The target is ribonuclease VapC from the Rhizobium/Agrobacterium group.

Target sequence: MVKVLFDTNIVIDVLKGVPPASDVLSSYPQRAVSIITWMEVMVGTPGALTDATRDFLRGFQLIGLDENVAEQAVILRQLHRLKLPDAVIWATAKVHGLSLLTRDTKGFPRQHPEIIVPYEV

Starting nanobody, numbered sequentially along the chain: EVQLVESGGGLVQAGGSLGLSCSASGLVFSVFLFGWYRQAPGKQREFVARIEADGTTNYADTVKGRFTISRDNAKNTVYLQMNSLKPEDTAVYYCSSRYLEGEPYWGQGTLVTVSS

Backbone model:
Amino acid sequence: MVKVLFDTNIVIDVLKGVPPASDVLSSYPQRAVSIITWMEVMVGTPGALTDATRDFLRGFQLIGLDENVAEQAVILRQLHRLKLPDAVIWATAKVHGLSLLTRDTKGFPRQHPEIIVPYEV
Amino acid sequence: EVQLVESGGGLVQAGGSLGLSCSASGLVFSVFLFGWYRQAPGKQREFVARIEADGTTNYADTVKGRFTISRDNAKNTVYLQMNSLKPEDTAVYYCSSRYLEGEPYWGQGTLVTVSS
Repeated sequence: MVKVLFDTNIVIDVLKGVPPASDVLSSYPQRAVSIITWMEVMVGTPGALTDATRDFLRGFQLIGLDENVAEQAVILRQLHRLKLPDAVIWATAKVHGLSLLTRDTKGFPRQHPEIIVPYEV
Repeated sequence: EVQLVESGGGLVQAGGSLGLSCSASGLVFSVFLFGWYRQAPGKQREFVARIEADGTTNYADTVKGRFTISRDNAKNTVYLQMNSLKPEDTAVYYCSSRYLEGEPYWGQGTLVTVSS
């Protein structure tokens, strides 16, 4: 059963070979990403890496942006003044009962129990 | 932690062949570019060969036609097959890897000695 949603910065750190990120990936063999994170990773991927990056992302459950997530994202954006992509990522975690793994302590307030900062860089 | 471990170095006579391996861990192997560099005593480290994530290869002119770089994503291993070796190929051979234009990771090196 998937219990964690990886934020974009954690996924990028894994791709870069950042050691604590690789450890986190190994700790959560059942894991998910928001469609927003998928898009953000793929936008930054040059053509030569497209197939390899897609294959890597197949190791995550991909969670789409449905009406329930969208409605929650609006609420989170209004309450916390998040940029909309971050609000969708957080909303995805909340709606699906997942913990959000992120390095961004400024965008995602740690006092919320679903927010996990697994390492600092 | 990213670790690159070279193996297969040793003593070989001129005209001979030797295969090097680089075992990689702590990284998403399939998205990394890998390369081999070498450093002879008293010289600067020099480029030998490179293999991209998509399999595209590049070689230094001094080894073209004699050396072959390859990768096995299932084994997280990069190889350097060295044929028609010359005494000038004597060096410590280093595996390197990087993601996009990031800082490279380096192995500890393996010594290749080609006797005349």

All structures and binding outcomes here come from computational prediction, and none has been measured.

The first variant combines S30A in CDR1 with G102E in CDR3, and predicted affinity increases. Position 30 only grazes the target's Ala52, whether it holds serine or alanine. Gly102 has no consistent contact, whereas Glu102 lies against the target's Lys16 and forms a salt bridge with it. That charge pair is the likelier source of the gain, though the edits are not tested separately. Both are carried forward.

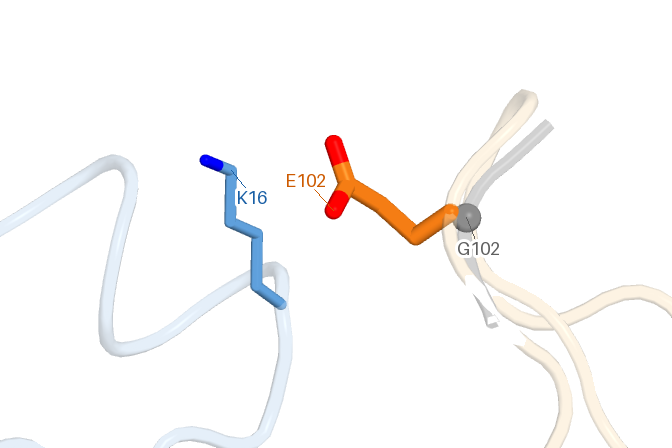
G102E beside the target's Lys16, with the old side chain in gray, the new one in orange and target residues in blue. These views use one predicted model apiece and draw its polar contacts as dashes; the text goes by what most predictions agree on, which may be fewer bonds.

Y99R with Y105K, both in CDR3, is predicted to bind much more weakly than the best design so far. Tyr99 rests on the target's Leu15, Lys16 and Leu49, and Tyr105 hydrogen-bonds to the Lys16 backbone. The variant has no reliable binding pose, so its contacts are unknown. Trading two aromatic rings for positive charges near a target lysine plausibly costs packing and adds repulsion.

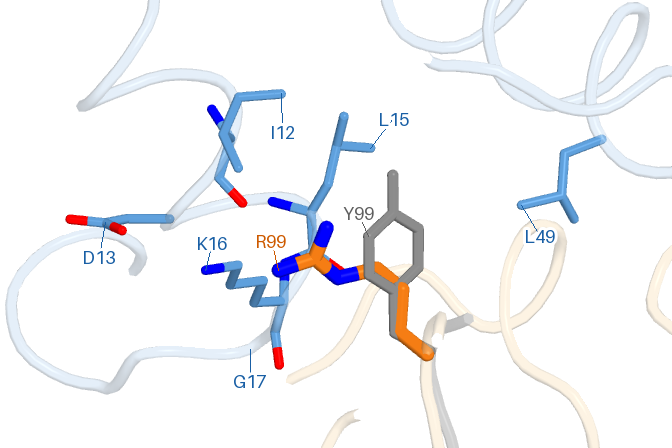
Y99R laid onto the earlier design's pose, with target residues including Leu15, Lys16 and Leu49.

In CDR2, A53M plus D54V is predicted to destabilize the complex severely. Ala53 lightly touches the target's Ala48 and Leu49, while Asp54 sits against Ala48. Greasier side chains might seem suited to that nonpolar surface, but the variant cannot be placed with confidence. Methionine may be too long, or the β-branched valine may fit the loop poorly. Both edits are dropped.

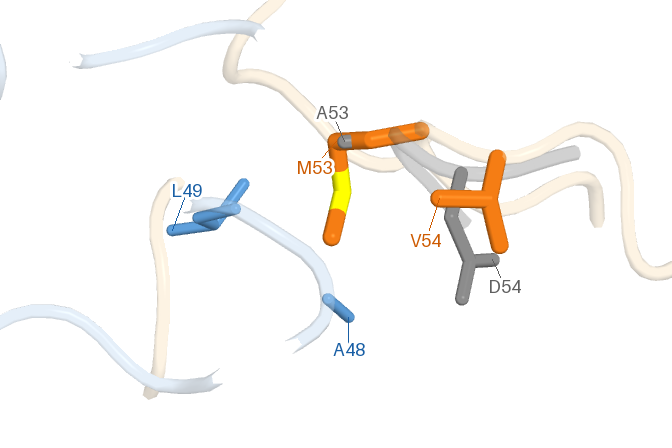
A53M and D54V near the target's Ala48 and Leu49.

With Y99I and L100M, predicted affinity decreases sharply. Leu100 normally covers the target's Pro46 and Leu49, next to the patch under Tyr99. Both replacements are hydrophobic, yet no dependable pose emerges, which suggests that this part of CDR3 needs particular shapes as well as nonpolar character.

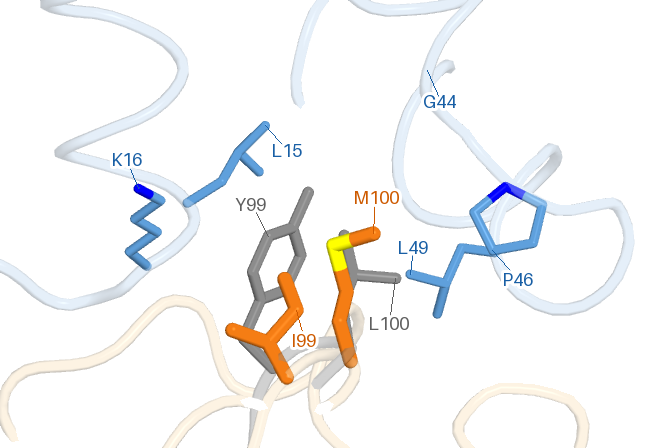
Y99I and L100M overlaid on the earlier design's pose, with the target's Leu15, Lys16, Pro46 and Leu49.

The predicted effect of D54E with Y99V is strongly negative. Glutamate keeps the charge of Asp54 but lengthens the side chain beside the target's Ala48. Valine is far shorter than tyrosine and probably cannot span the target's Leu15, Lys16 and Leu49. The binding geometry is too uncertain to check either change.

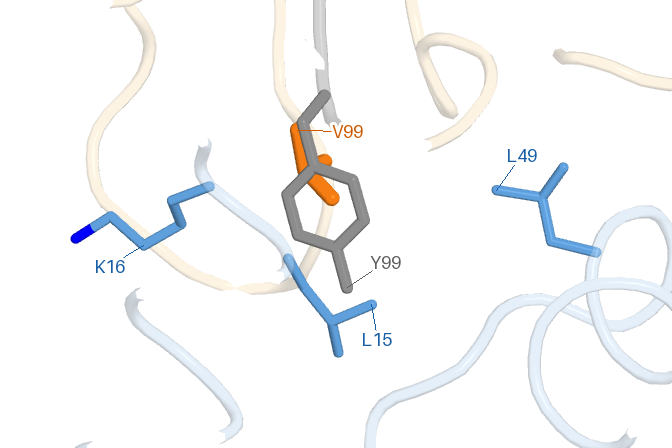
Y99V with the target's Leu15, Lys16 and Leu49.

A53W paired with Y99E is predicted to impair binding badly, and the model finds no convincing placement. Tryptophan adds a great deal of bulk where alanine just reaches the target's Ala48 and Leu49. Glu99 could in principle pair with the target's Lys16, but it also puts a charge against the two leucines that the tyrosine ring covers.

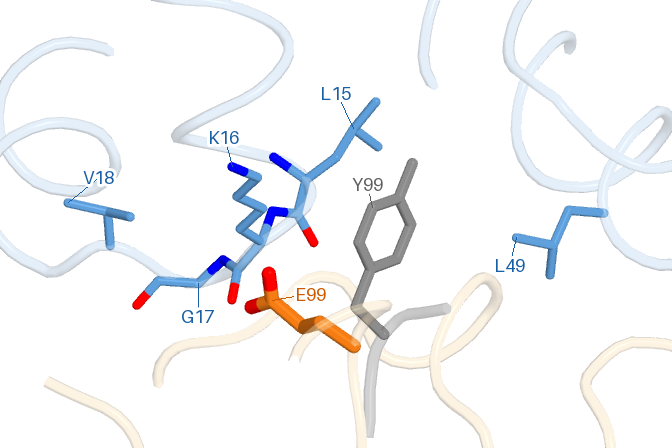
Y99E superimposed on the earlier design's pose, near the target's Leu15, Lys16 and Leu49.

Combining F32L in CDR1 with Y99R gives a variant predicted to bind far more weakly. Phe32 makes only glancing contact with the target's Leu15, Lys16 and Gly17, and leucine has less reach. With no trustworthy pose to inspect, losing Tyr99 is the stronger suspect, since its contacts are firmer. The best design so far still carries just S30A and G102E.

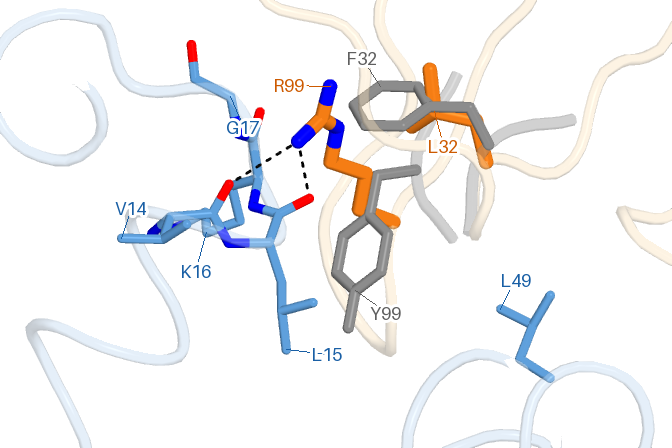
F32L and Y99R with target residues including Leu15, Lys16, Gly17 and Leu49.

F32Y together with T56R in CDR2 is predicted to improve binding greatly. Where Phe32 only skims the target's Leu15, Lys16 and Gly17, Tyr32 hydrogen-bonds to the backbone of all three. The binder's Val28 also gains packing on the target's Leu15. Thr56 has no lasting contact, and Arg56 merely brushes the target's Ala48.

Tyrosine differs from phenylalanine by one hydroxyl, so it can keep the ring's fit while adding a polar tip. This stretch of target runs from a helix into a loop, where backbone groups often lack hydrogen-bond partners. The hydroxyl is therefore the more plausible explanation, although a contribution from Arg56 cannot be excluded. Both edits are kept, and this becomes the best design so far.

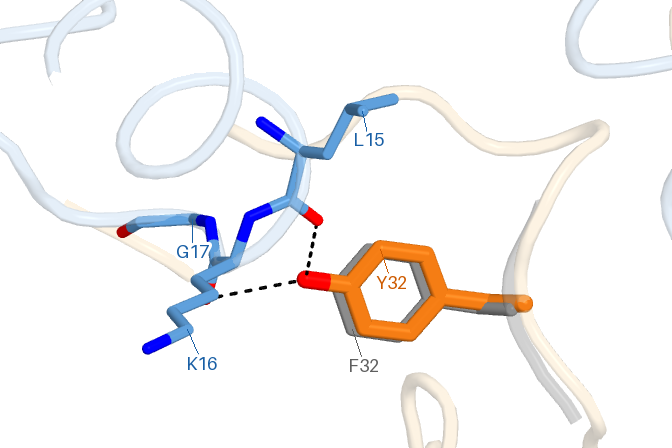
F32Y with the target's Leu15, Lys16 and Gly17.

Adding L100T and Y105M makes predicted affinity decrease steeply. Thr100 still lies against the target's Pro46 but loses the Leu49 contact that leucine makes. Met105 has no persistent contact, so the hydrogen bond from Tyr105 to the target's Lys16 backbone disappears. The binder's Asp54 also stops packing on Ala48. A new backbone hydrogen bond from the binder's Gly26 to the target's Ser22 apparently cannot compensate, and the edits are discarded.

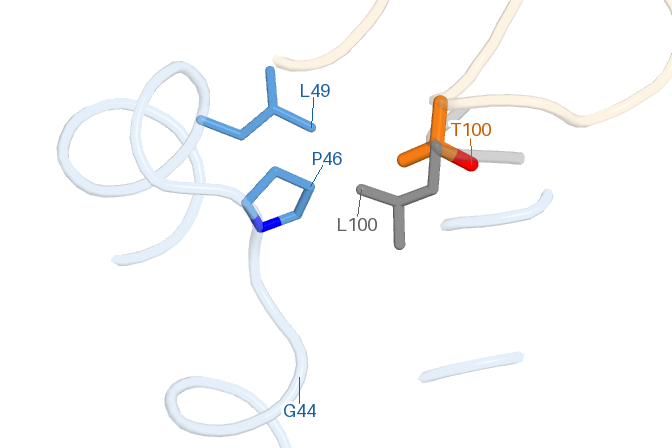
L100T with the target's Gly44, Pro46 and Leu49.

D54N with L100E is predicted to destabilize the complex heavily, and its pose is unresolved. Asparagine is close in size to aspartate but removes the charge next to the target's Ala48. Glu100 looks like the more disruptive change, because the target's Pro46 and Leu49 offer a carboxylate no partner in exchange for the water it would shed.

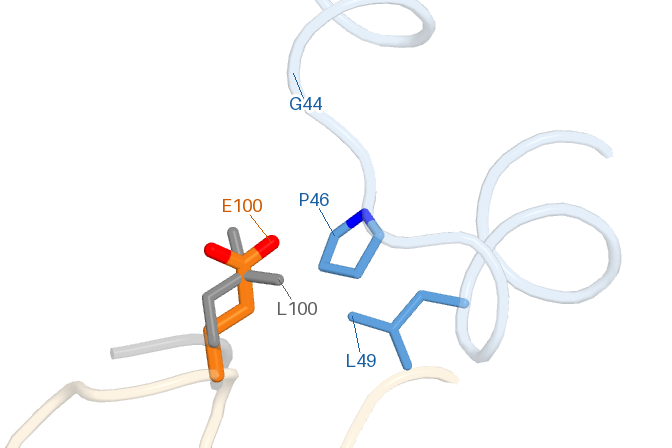
L100E beside the target's Gly44, Pro46 and Leu49.

For V31N plus Y99G, the predicted effect is large and negative. Val31 in CDR1 nestles against the target's Leu15 and Ala52, a nonpolar spot ill suited to an amide. Glycine removes the whole Tyr99 side chain and may loosen CDR3. No credible pose results, perhaps because the target's Leu15 loses two hydrophobic partners at once.

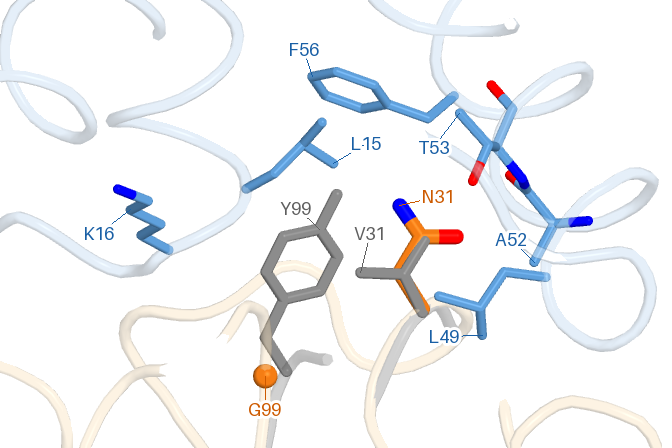
V31N and Y99G placed on the earlier design's pose, with target residues including Leu15, Lys16, Leu49 and Ala52.

The variant carrying D54Y and Y99T is predicted to bind much more weakly. It puts a large ring where the compact Asp54 meets the target's Ala48. Threonine retains a hydroxyl at position 99 but lacks the broad face that tyrosine presents to the target's Leu15, Lys16 and Leu49. These are only possible causes, as the model settles on no clear arrangement.

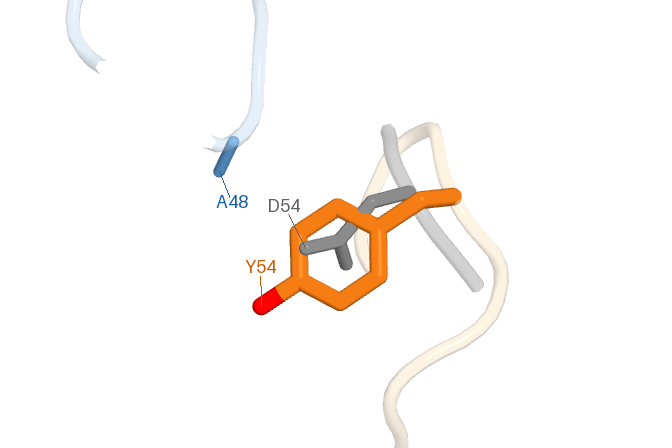
D54Y laid over the earlier design's pose, next to the target's Ala48.

A53M with E102W is predicted to impair binding severely. Tryptophan could stack against the target's Lys16, but it cannot reproduce the Glu102 salt bridge. The pose is indeterminate, and Met53, facing the target's Ala48 and Leu49, also appears in an earlier unfavorable pair, so the loss cannot be assigned to position 102 alone.

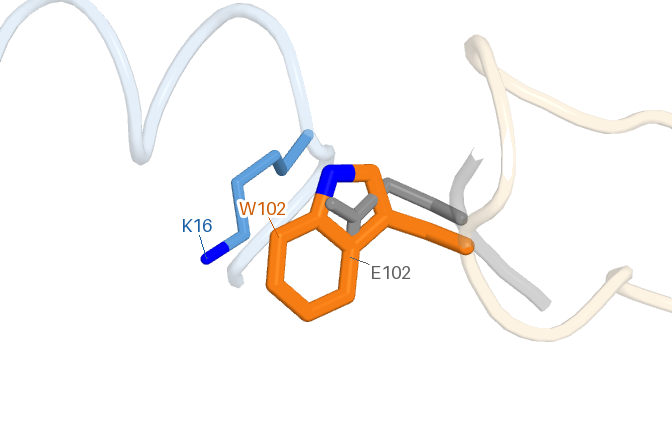
E102W with the target's Lys16.

Predicted affinity decreases substantially with A30S and V31I, two conservative CDR1 edits. Ser30 restores the starting residue and still just touches the target's Ala52, while Ile31 meets Leu15 and Ala52 as valine does. Elsewhere, the binder's Val28 loses the target's Leu15, and Asp54 loses Ala48. Isoleucine's extra carbon may nudge the binder out of position, but the contacts at the edited sites do not explain so large a drop.

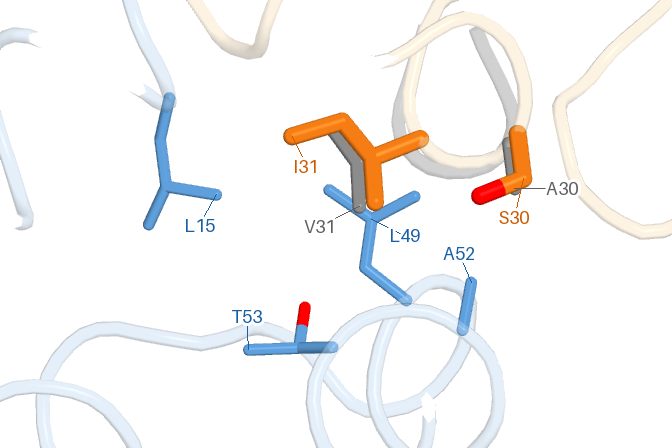
A30S and V31I with the target's Leu15, Leu49, Ala52 and Thr53.

G26H in CDR1 together with A53F has a strongly negative predicted effect. Gly26 lightly touches the target's Gly17 and Ser22, and His26 retains only the faint Ser22 contact. Phe53 packs against the target's Ala48 and Leu49 more fully than alanine, and the binder's Val31 picks up Leu49, but Asp54 loses Ala48. The added packing thus brings no net benefit. The ring may displace CDR2, or histidine may strain a backbone shape that glycine allows.

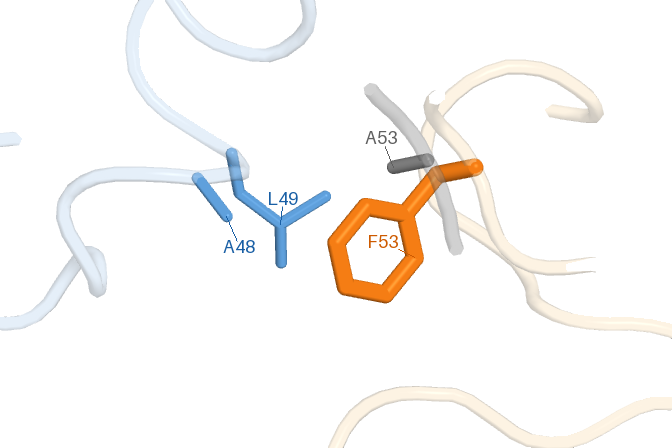
A53F with the target's Ala48 and Leu49.

Y99K with L100Y is predicted to destabilize the complex greatly. Lys99 brings a positive charge toward the target's Lys16 and gives up the ring covering Leu15 and Leu49. Tyr100 may be too bulky for leucine's place on the target's Pro46 and Leu49. No well-defined pose is found, and a tyrosine one position along does not appear to stand in for Tyr99.

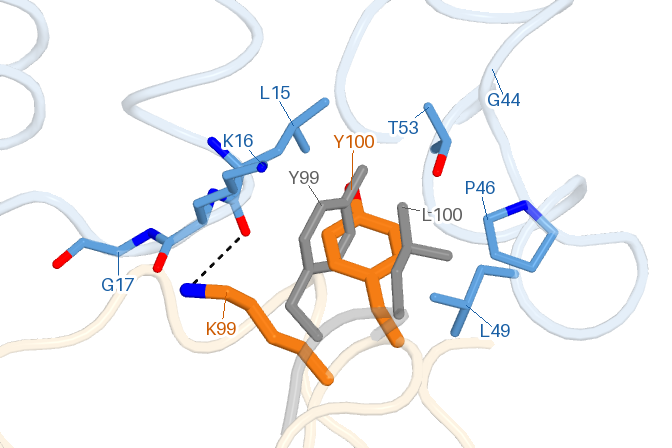
Y99K and L100Y with target residues including Leu15, Lys16, Pro46 and Leu49.

The best design overall carries S30A, F32Y, T56R and G102E. It is predicted to bind far more tightly than the starting nanobody, with moderate confidence in the modelled interface.

Final sequence: EVQLVESGGGLVQAGGSLGLSCSASGLVFAVYLFGWYRQAPGKQREFVARIEADGRTNYADTVKGRFTISRDNAKNTVYLQMNSLKPEDTAVYYCSSRYLEEEPYWGQGTLVTVSS

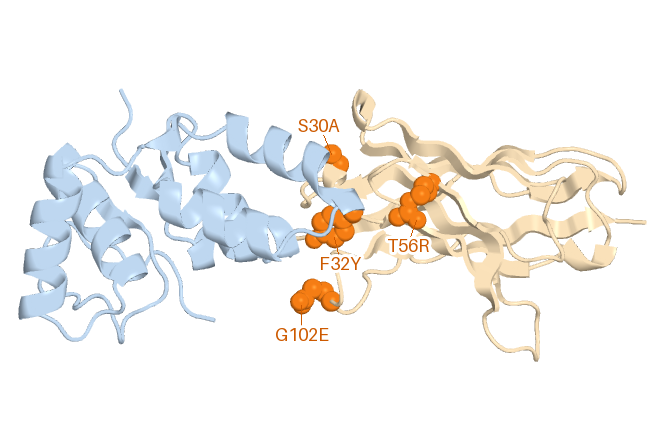
The whole final complex, with the target in pale blue, the binder in pale orange and side chains that differ from the start as orange spheres.

The predictions favor a binder that engages the target's Leu15, Lys16 and Gly17 in several ways at once. Tyrosines at binder positions 32 and 105 hydrogen-bond to that backbone, while a glutamate at 102 pairs with the Lys16 side chain. Around these polar contacts, the target wants closely fitted packing: Val28 on its Val14, Leu15 and Phe56, Val31 on Leu15 and Ala52, Tyr99 across Leu15, Lys16 and Leu49, and Leu100 on Pro46 and Leu49. At the edges, the binder's Val2 meets Gly17 and Asp54 meets Ala48.

The predictions argue against replacing Tyr99 or Leu100, whether with charged, small or other hydrophobic residues. They also disfavor enlarging Ala53 and changing Val31 or Asp54. Because every edit is tested in a pair, these are patterns rather than isolated effects, but they point toward preserving the existing hydrophobic fit and adding polar groups where the target offers a partner.